The target is a PAS domain S-box protein.

Target sequence: MLELAVVMNAQGVVEEWTPPAVEFFGFSAEEAVGKSLGDLIVPEALRPYHDMGFKRYVQTRQAHCVGFVVEIEALHKDGRLVPIEMKILPTEASEDLLFQAHIRRLTPES

Starting minibinder sequence: MTIEELMEELRDAVENADNVRDLRRRFRELRRRVAREVRSREEAREFLRFIRAVFRWFAIWLPQR

Backbone model:
Amino acid sequence: MLELAVVMNAQGVVEEWTPPAVEFFGFSAEEAVGKSLGDLIVPEALRPYHDMGFKRYVQTRQAHCVGFVVEIEALHKDGRLVPIEMKILPTEASEDLLFQAHIRRLTPES
Amino acid sequence: MTIEELMEELRDAVENADNVRDLRRRFRELRRRVAREVRSREEAREFLRFIRAVFRWFAIWLPQR
């Protein structure tokens, strides 16, 4: 079951970091809120590609790419890769564009 | 094929892909080039792993069609 883990704004900055996100990625909410999500959980060599795609979506608003579950390996605070399933849902609460990341951690027995 | 050539091809593919289907097609061609042009088996495996990771982190933001 995917759980709401992160809320991010149109600048890619974390606005909410839930208990599931703490469990999945190791960062506390205090460490994560206000930081770039890409800097926290996207492996360094892959950040340019994630950031390019995100910026393009924000600028065009034509990518209705959301609602698809993808499997990726995200970065944990301790530096190891964590396999997850993730679905991103954009929302417009109070006229602000926000993004909810719904995540499930993958394990060999999941 | 060198890592610099791979990075240039990846950037070109992501910059020009319109959707996930197109990205998948471009990346399939790139993987074929790696299989043909990277002599070291270990290096080719690393390149293919990187290509897959780029696809996954970029495709999140693309329309399917």
């Amino acid at each position: 079951m995917l759980e709401l883990a992160v809320v991010m704004n149109a600048q890619g900055v974390v606005e909410e970091w839930t208990p599931p996100a703490v469990e999945f990625f190791g960062f506390s909410a205090e460490e994560a809120v206000g930081k770039s999500l890409g800097d926290l959980i996207v492996p360094e060599a892959l950040r340019p590609y994630h950031d390019m795609g995100f910026k393009r979506y924000v600028q065009t608003r034509q990518a209705h790419c959301v609602g698809f579950v993808v499997e990726i390996e995200a970065l944990h605070k301790d530096g190891r890769l964590v396999p997850i399933e993730m679905k991103i849902l954009p929302t417009e609460a109070s006229e602000d564009l926000l993004f909810q990341a719904h995540i499930r951690r993958l394990t060999p027995e999941s | 094929m060198t890592i610099e050539e791979l990075m240039e091809e990846l950037r070109d593919a992501v910059e020009n892909a319109d959707n996930v289907r197109d990205l998948r097609r471009r990346f399939r061609e790139l993987r074929r080039r790696v299989a043909r042009e990277v002599r070291s088996r270990e290096e080719a495996r690393e390149f293919l792993r990187f290509i897959r990771a780029v696809f996954r982190w970029f495709a999140i933001w693309l329309p399917q069609r």

All structures and binding effects described here are computer predictions, with no laboratory measurement behind them.

## Mutant 1

The binder carrying p.Phe50Asn + p.Ile60Met scores below the starting design. Both swaps lie in its third helix. Phe50 rests on the target's Ala45, Leu46 and Tyr49, a largely nonpolar patch where the small, polar Asn finds no stable contact. Met60 keeps target Val70 and trades Ile88 for Ile72 and Met86. Losing the ring looks the likelier cost, though the swaps are not separated.

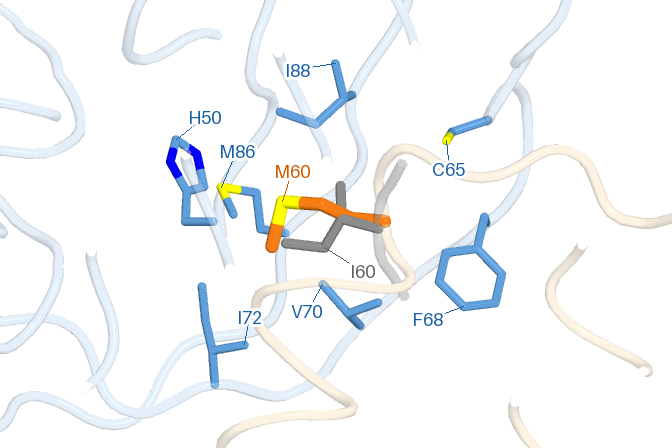
Binder swap p.Ile60Met near target Val70, Ile72, Met86 and Ile88, with the old side chain gray, the new one orange and target residues blue. The close-ups each come from a single predicted structure, whose polar contacts are dashed; the discussion ignores those that don't recur across predictions.

## Mutant 2

With p.Phe50Leu + p.Trp57Tyr, predicted affinity falls sharply. Leu50 only grazes target Leu46. Also in the third helix, binder Trp57 lies against the target's Val42, Pro43, Leu46, His50, Ile72 and Ala74. Tyr gives up Ala74 but adds a hydrogen bond to the target backbone at Glu73. Nearby, binder Trp61 loses its hydrogen bond to target His50, so the disturbance seems to spread along the helix.

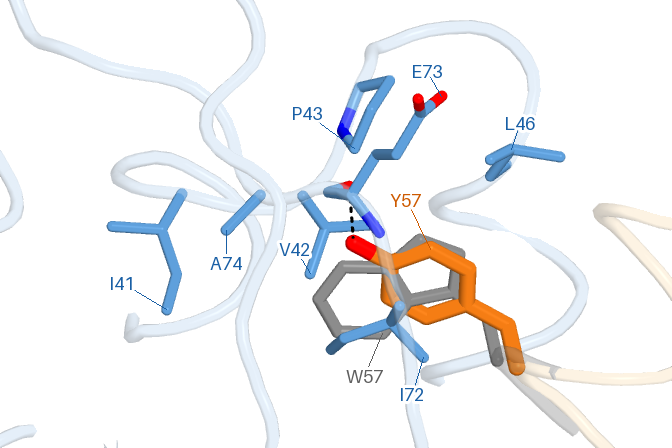
Binder swap p.Trp57Tyr near target Val42, Pro43, Leu46, Ile72, Glu73 and Ala74.

## Mutant 3

On its own, p.Trp57Tyr scores far below the starting design. Tyr again bonds to the backbone of target Glu73 and leaves Ala74, while binder Ile60 loses target Ile88. This swap is therefore enough for a large drop. The site probably needs the broad double ring of Trp, and a hydrogen bond does not make up for the missing surface.

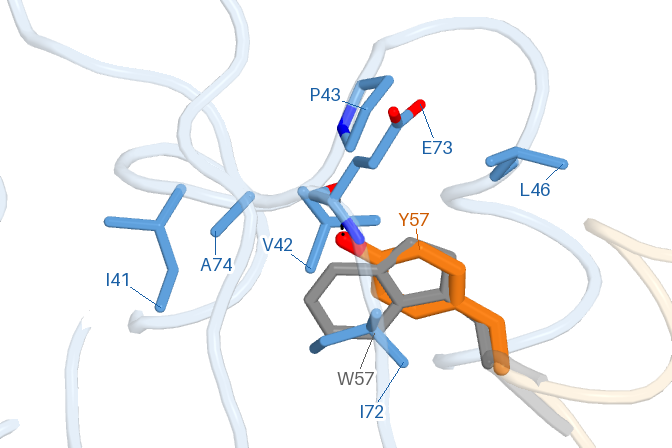
Binder swap p.Trp57Tyr among target Ile41, Val42, Pro43, Ile72, Glu73 and Ala74.

## Mutant 4

In the binder's first helix, p.Leu10Ser reduces predicted binding. Leu10 leans on the ring of target Tyr49, which the short, polar Ser hardly reaches, and binder Phe50 also loses target Ala45. Leu may both cover the ring and steady the neighboring binder side chains.

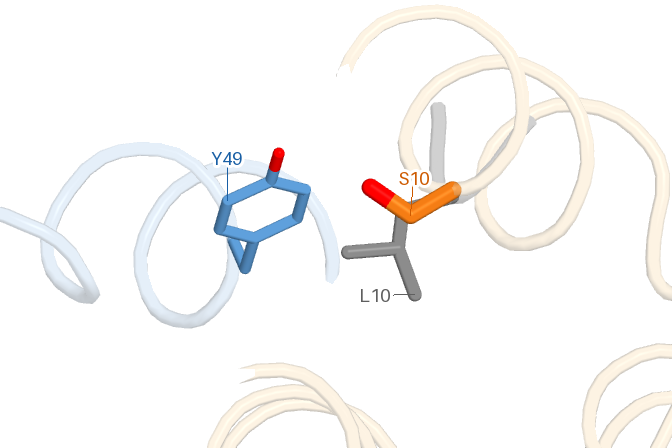
Binder swap p.Leu10Ser beside target Tyr49.

## Mutant 5

Predicted affinity rises with p.Ala53Gly, and this mutant becomes the current lead. Removing the methyl group from the third helix nearly abolishes this position's contact with target Leu46. In exchange, binder Trp57 gains target Ile41 and Met86, and binder Arg56 reaches target Val70, although the first helix loosens its hold on target Met52 and Arg56. Gly usually costs helix stability, but here the extra room may let Trp57 settle deeper.

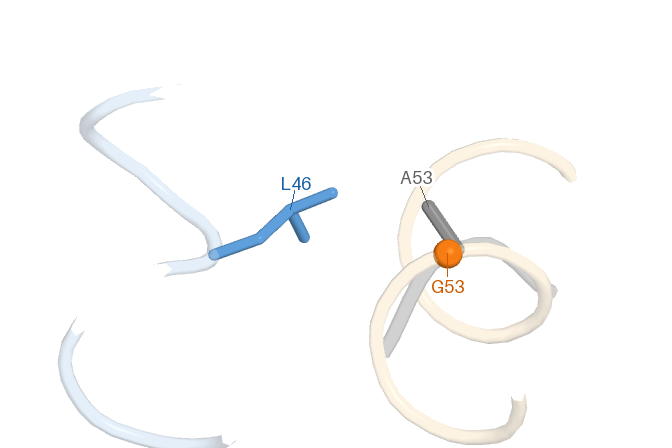
Binder swap p.Ala53Gly beside target Leu46.

## Mutant 6

The pair p.Val14Ala + p.Asp18Arg scores below the current lead. Binder Val14, in the first helix, sits against target Tyr49 and Met52. Ala loses that packing and makes a backbone hydrogen bond to target Arg56 instead. In the following loop, Asp18 only brushes that arginine, and Arg18 has no lasting partner. Either the lost nonpolar cover or the charge reversal could be responsible.

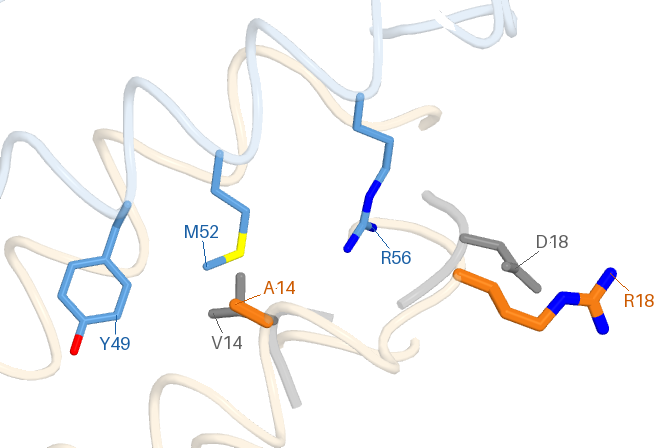
Binder swaps p.Val14Ala + p.Asp18Arg near target Tyr49, Met52 and Arg56.

## Mutant 7

Predicted binding is greatly reduced by p.Leu10Phe + p.Leu62Phe. Despite its size, Phe10 fails to keep Leu's contact with target Tyr49. In the binder's tail, Phe62 lies against target Arg56, which Leu only skims. Binder Val14 also loses target Met52, and Trp57 loses target Met86. The added bulk may unseat the helices, but neither swap can be singled out.

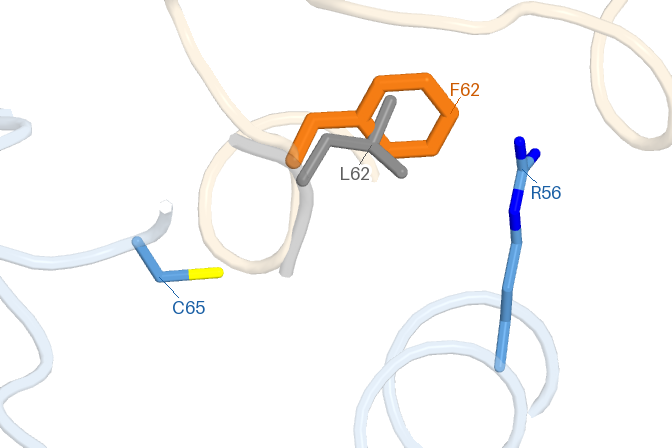
Binder swap p.Leu62Phe near target Arg56 and Cys65.

## Mutant 8

The single swap p.Phe50Leu scores below the current lead. Binder Phe50 packs against target Ala45 and Leu46, whereas Leu makes only glancing contact with them. Binder Met7 picks up target Tyr49, apparently without compensating. Together with the earlier Asn, this suggests that the position needs the reach of an aromatic ring as well as nonpolar character.

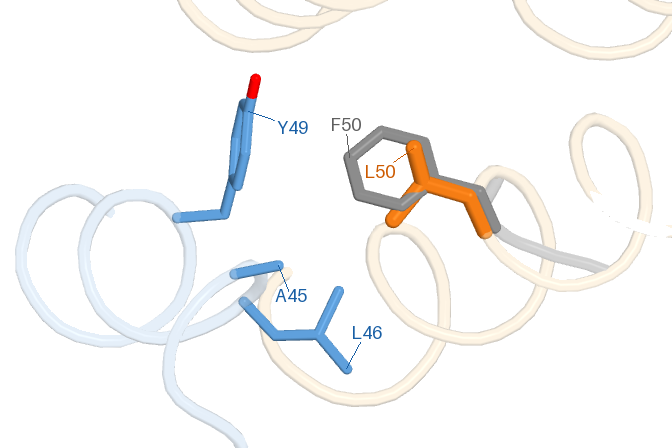
Binder swap p.Phe50Leu near target Ala45, Leu46 and Tyr49.

## Mutant 9

With p.Ile60Leu, predicted binding is essentially unchanged, and the swap is not kept. Leu60 retains Val70 on the target's sheet and adds target Met86, just as binder Trp57 lets go of it. The two isomers seem to offer much the same nonpolar cover, with a contact simply passing between neighbors.

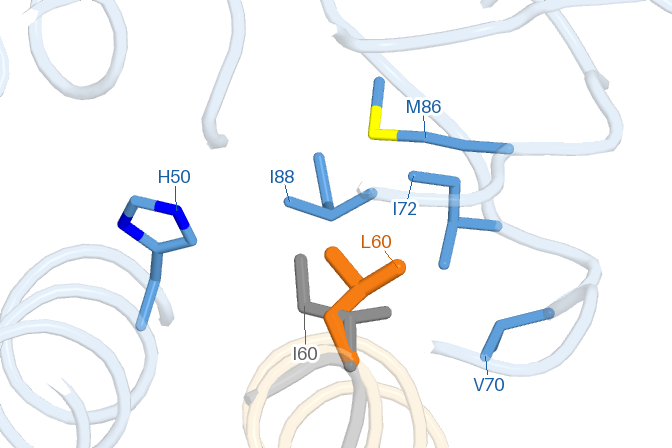
Binder swap p.Ile60Leu near target Val70, Ile72, Met86 and Ile88.

## Mutant 10

Predicted affinity falls steeply with p.Val14Glu + p.Glu15Asp. Binder Glu14 still lies on target Tyr49 and Met52 and adds a backbone hydrogen bond to target Arg56. Asp15 loses the faint contacts Glu makes with the target's Met52 and Arg56, while binder Arg65 gains target His64. The contacts alone do not explain so large a drop. One plausible cost is holding a carboxylate against a nonpolar surface, away from water.

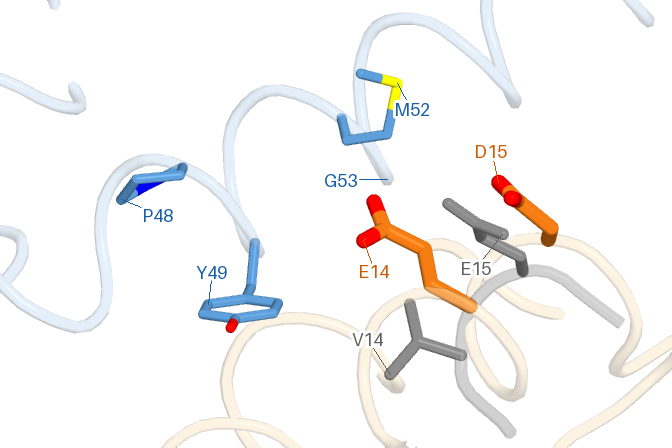
Binder swaps p.Val14Glu + p.Glu15Asp near target Pro48, Tyr49, Met52 and Gly53.

## Mutant 11

Taken alone, p.Asp18Arg scores level with the current lead and is not carried forward. Both side chains make only marginal contact with target Arg56, so charge seems to matter little at this loop position. That points to p.Val14Ala, with its lost packing, as the likely liability in mutant 6.

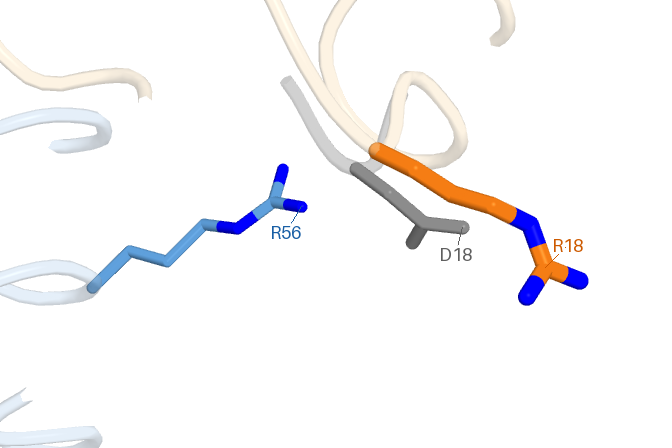
Binder swap p.Asp18Arg beside target Arg56.

## Mutant 12

The combination p.Phe50Leu + p.Val54Ala scores well below the current lead. Leu50 again only skims target Ala45 and Leu46. One helical turn along, Ala54 keeps Val's contact with target Tyr49, which binder Met7 and Phe58 now also touch. The drop exceeds that of p.Phe50Leu alone, so trimming Val54 appears to add to the cost here, perhaps by thinning the same nonpolar face.

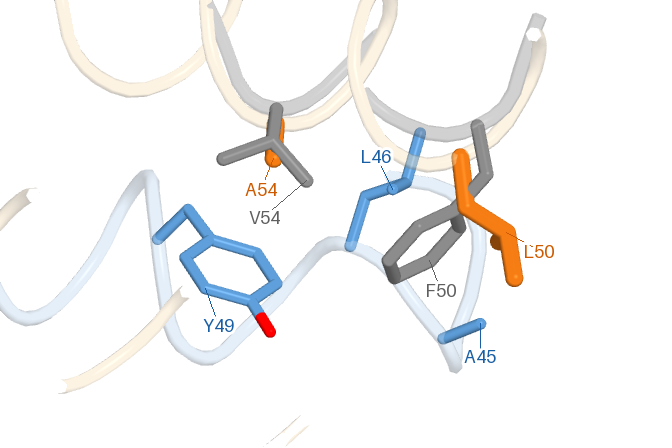
Binder swaps p.Phe50Leu + p.Val54Ala near target Ala45, Leu46 and Tyr49.

## Mutant 13

Predicted affinity holds about steady with p.Phe58Leu, and the current lead stays. In the third helix, Phe58 covers the target's Met52 and Gly53, whereas Leu lightly touches the target's Tyr49 and Gly53. Binder Arg56 and Trp57 also shed target Val70 and Met86, respectively. The thinner contacts do not explain the even result, but a sizable nonpolar side chain may be enough here.

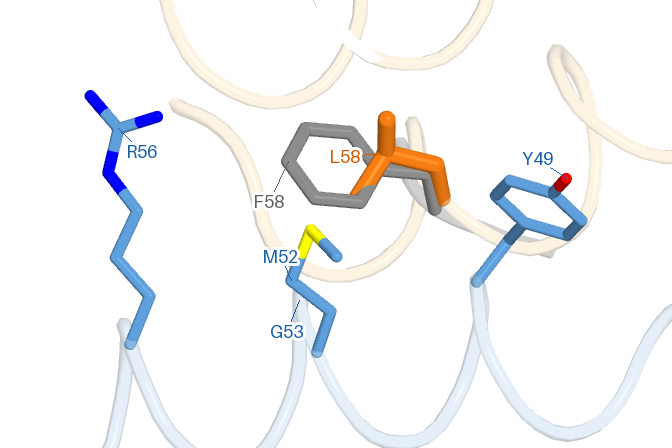
Binder swap p.Phe58Leu near target Tyr49, Met52, Gly53 and Arg56.

## Mutant 14

Predicted binding is improved by p.Arg56Gly + p.Ile60Leu, and both swaps pass into the new lead. Binder Arg56, in the third helix, lies along the target strand at Val70, Glu71 and Ile72 and bonds to the Glu71 backbone. Gly gives up nearly all of this. Leu60 touches target Val70 and Met86, and this time binder Trp57 keeps Met86 too.

Since p.Ile60Leu alone was neutral, the gain probably comes from removing Arg, alone or in concert with Leu. Lost contacts cannot account for it, though a long, charged side chain may be costly to pin against this strand.

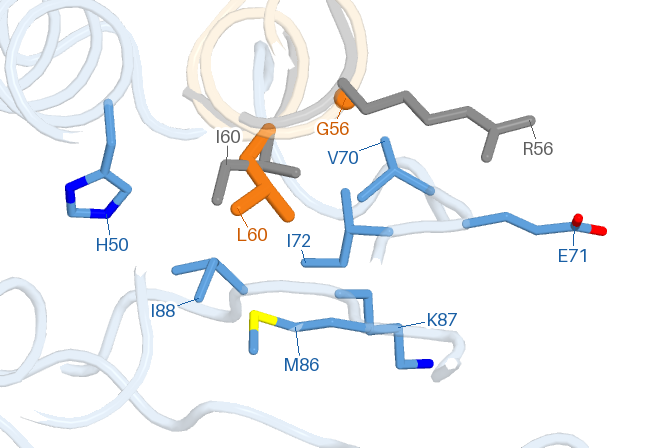
Binder swaps p.Arg56Gly + p.Ile60Leu near target Val70, Glu71, Ile72 and Met86.

## Mutant 15

With p.Phe58Thr + p.Arg65Asn, the binder scores below the current lead. Thr58 leaves the target's Met52 and Gly53 and only brushes Tyr49. Neither Arg nor Asn at the binder's last position holds on to the target, so Thr is the likelier cause. Its contacts are sparse, like those of the tolerated Leu, but it is smaller and more polar, which may make the difference.

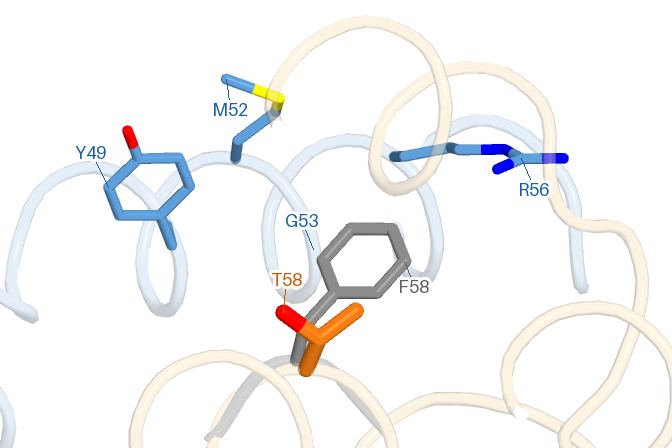
Binder swap p.Phe58Thr near target Tyr49, Met52, Gly53 and Arg56.

## Mutant 16

Predicted affinity falls with p.Trp57Tyr + p.Phe58Thr. In the current lead, binder Trp57 already bonds to the backbone of target Glu73, so Tyr adds no partner while losing target Ile41, Ala74 and Met86. Thr58 again leaves target Met52, as does binder Val14. Both swaps remove nonpolar surface, and their shares cannot be separated.

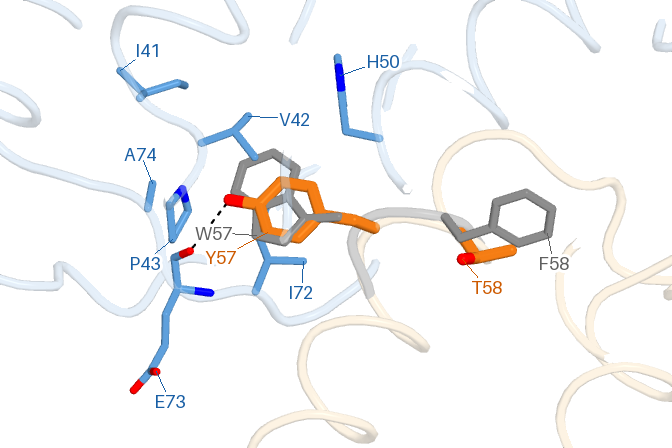
Binder swaps p.Trp57Tyr + p.Phe58Thr near target Ile41, Val42, His50, Ile72 and Ala74.

## Mutant 17

The pair p.Val54Ala + p.Trp57Tyr reduces predicted binding. Ala54 still meets target Tyr49, but binder Tyr57 again misses target Ile41, Ala74 and Met86, and binder Trp61 loses its hydrogen bond to target His50. A new salt bridge from binder Arg49 to target Glu73 does not offset the losses. The drop is milder than for Tyr alone in the starting design, so its size may depend on the surrounding residues.

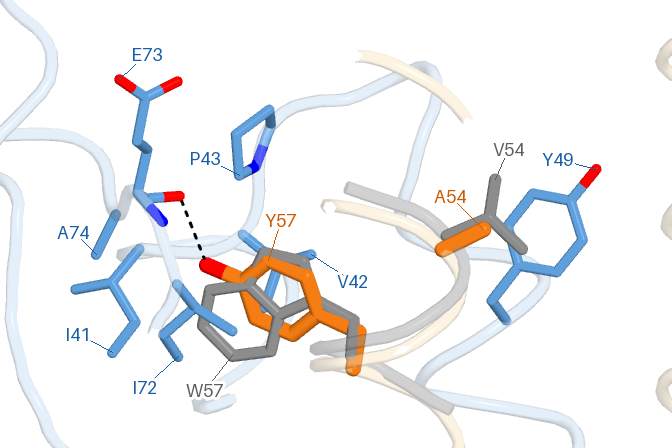
Binder swaps p.Val54Ala + p.Trp57Tyr near target Ile41, Tyr49, Ile72, Glu73 and Ala74.

## Mutant 18

The swap p.Phe58Glu scores far below the current lead. Glu58 forms a salt bridge with target Arg56 and a hydrogen bond to the backbone of target Gly53, but Phe's packing is gone. Binder Glu15 also replaces Ala17 as the backbone partner of that arginine. Stripping water from the carboxylate probably costs more than its bonds return, which fits Leu being tolerated here and Thr appearing less suitable.

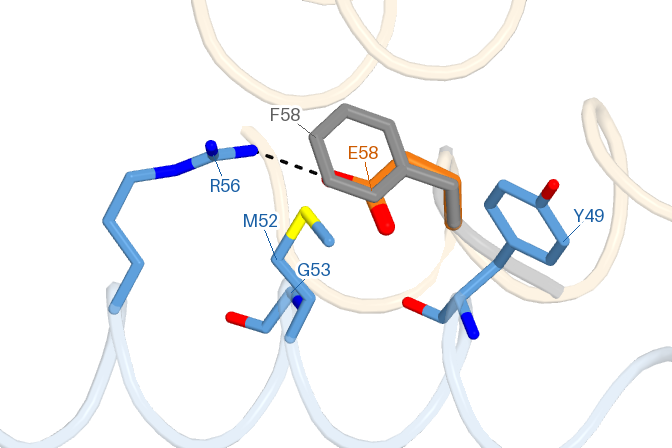
Binder swap p.Phe58Glu near target Tyr49, Met52, Gly53 and Arg56.

## Mutant 19

Predicted affinity falls with p.Trp61Phe. At the end of the third helix, binder Trp61 sits between the target's helix (His50, Gly53, Phe54, Tyr57) and sheet (Met8, Ile88, Phe99). Phe keeps the helical side and Ile88 but no longer reaches Met8 or Phe99, and it has no ring NH to bond with His50. Both depth and that bond probably favor Trp.

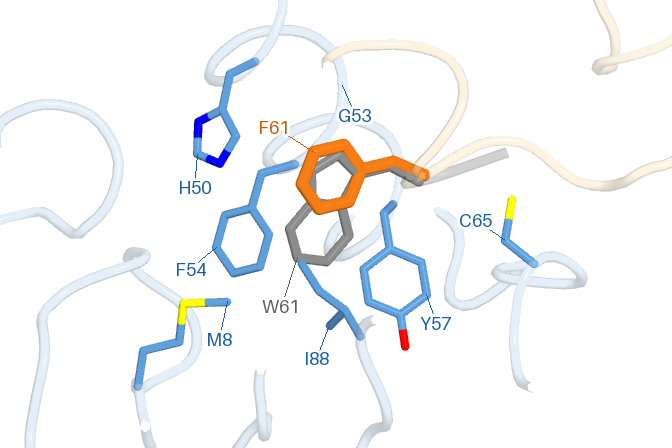
Binder swap p.Trp61Phe near target Met8, His50, Phe54, Tyr57 and Ile88.

## What the predictions favor

The best design overall is mutant 14, which carries p.Ala53Gly + p.Arg56Gly + p.Ile60Leu. It scores above the starting design, and its interface is predicted with confidence.

Final sequence: MTIEELMEELRDAVENADNVRDLRRRFRELRRRVAREVRSREEAREFLRFIRGVFGWFALWLPQR

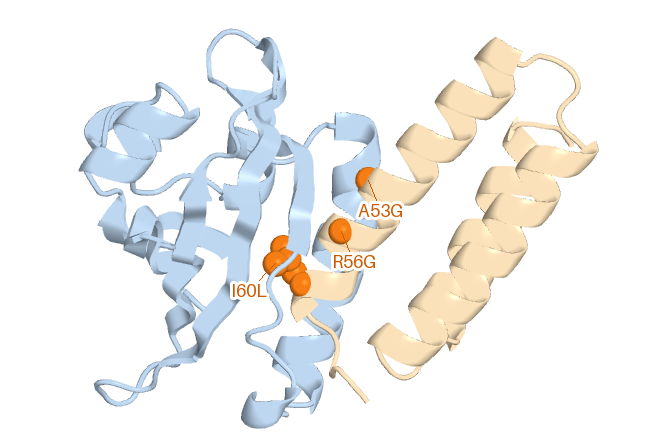
The final complex, with the target pale blue, the binder pale orange and the side chains that differ from the start as orange spheres.

The predictions favor a nonpolar binder helix laid between the target's helix and sheet, anchored by Trp57 and Trp61. The first spans target Ile41 to Met86 by way of Leu46, Ile72 and Ala74, and the second reaches target Met8 and Phe99 while bonding to His50. Smaller rings score lower at both. Nearby, Gly is favored at binder position 53 and probably at 56, perhaps because it leaves room for a close fit.

The target's helical face around Leu46, Tyr49 and Met52 appears to want nonpolar cover: Phe at binder position 50, Leu at 10, probably Val at 14 and 54, and Phe or Leu at 58. Either Ile or Leu at binder position 60 serves against target Val70, while position 18 accepts either charge. The models argue against shrinking the aromatic anchors or putting polar and charged groups on these nonpolar patches, even when doing so adds a hydrogen bond or salt bridge.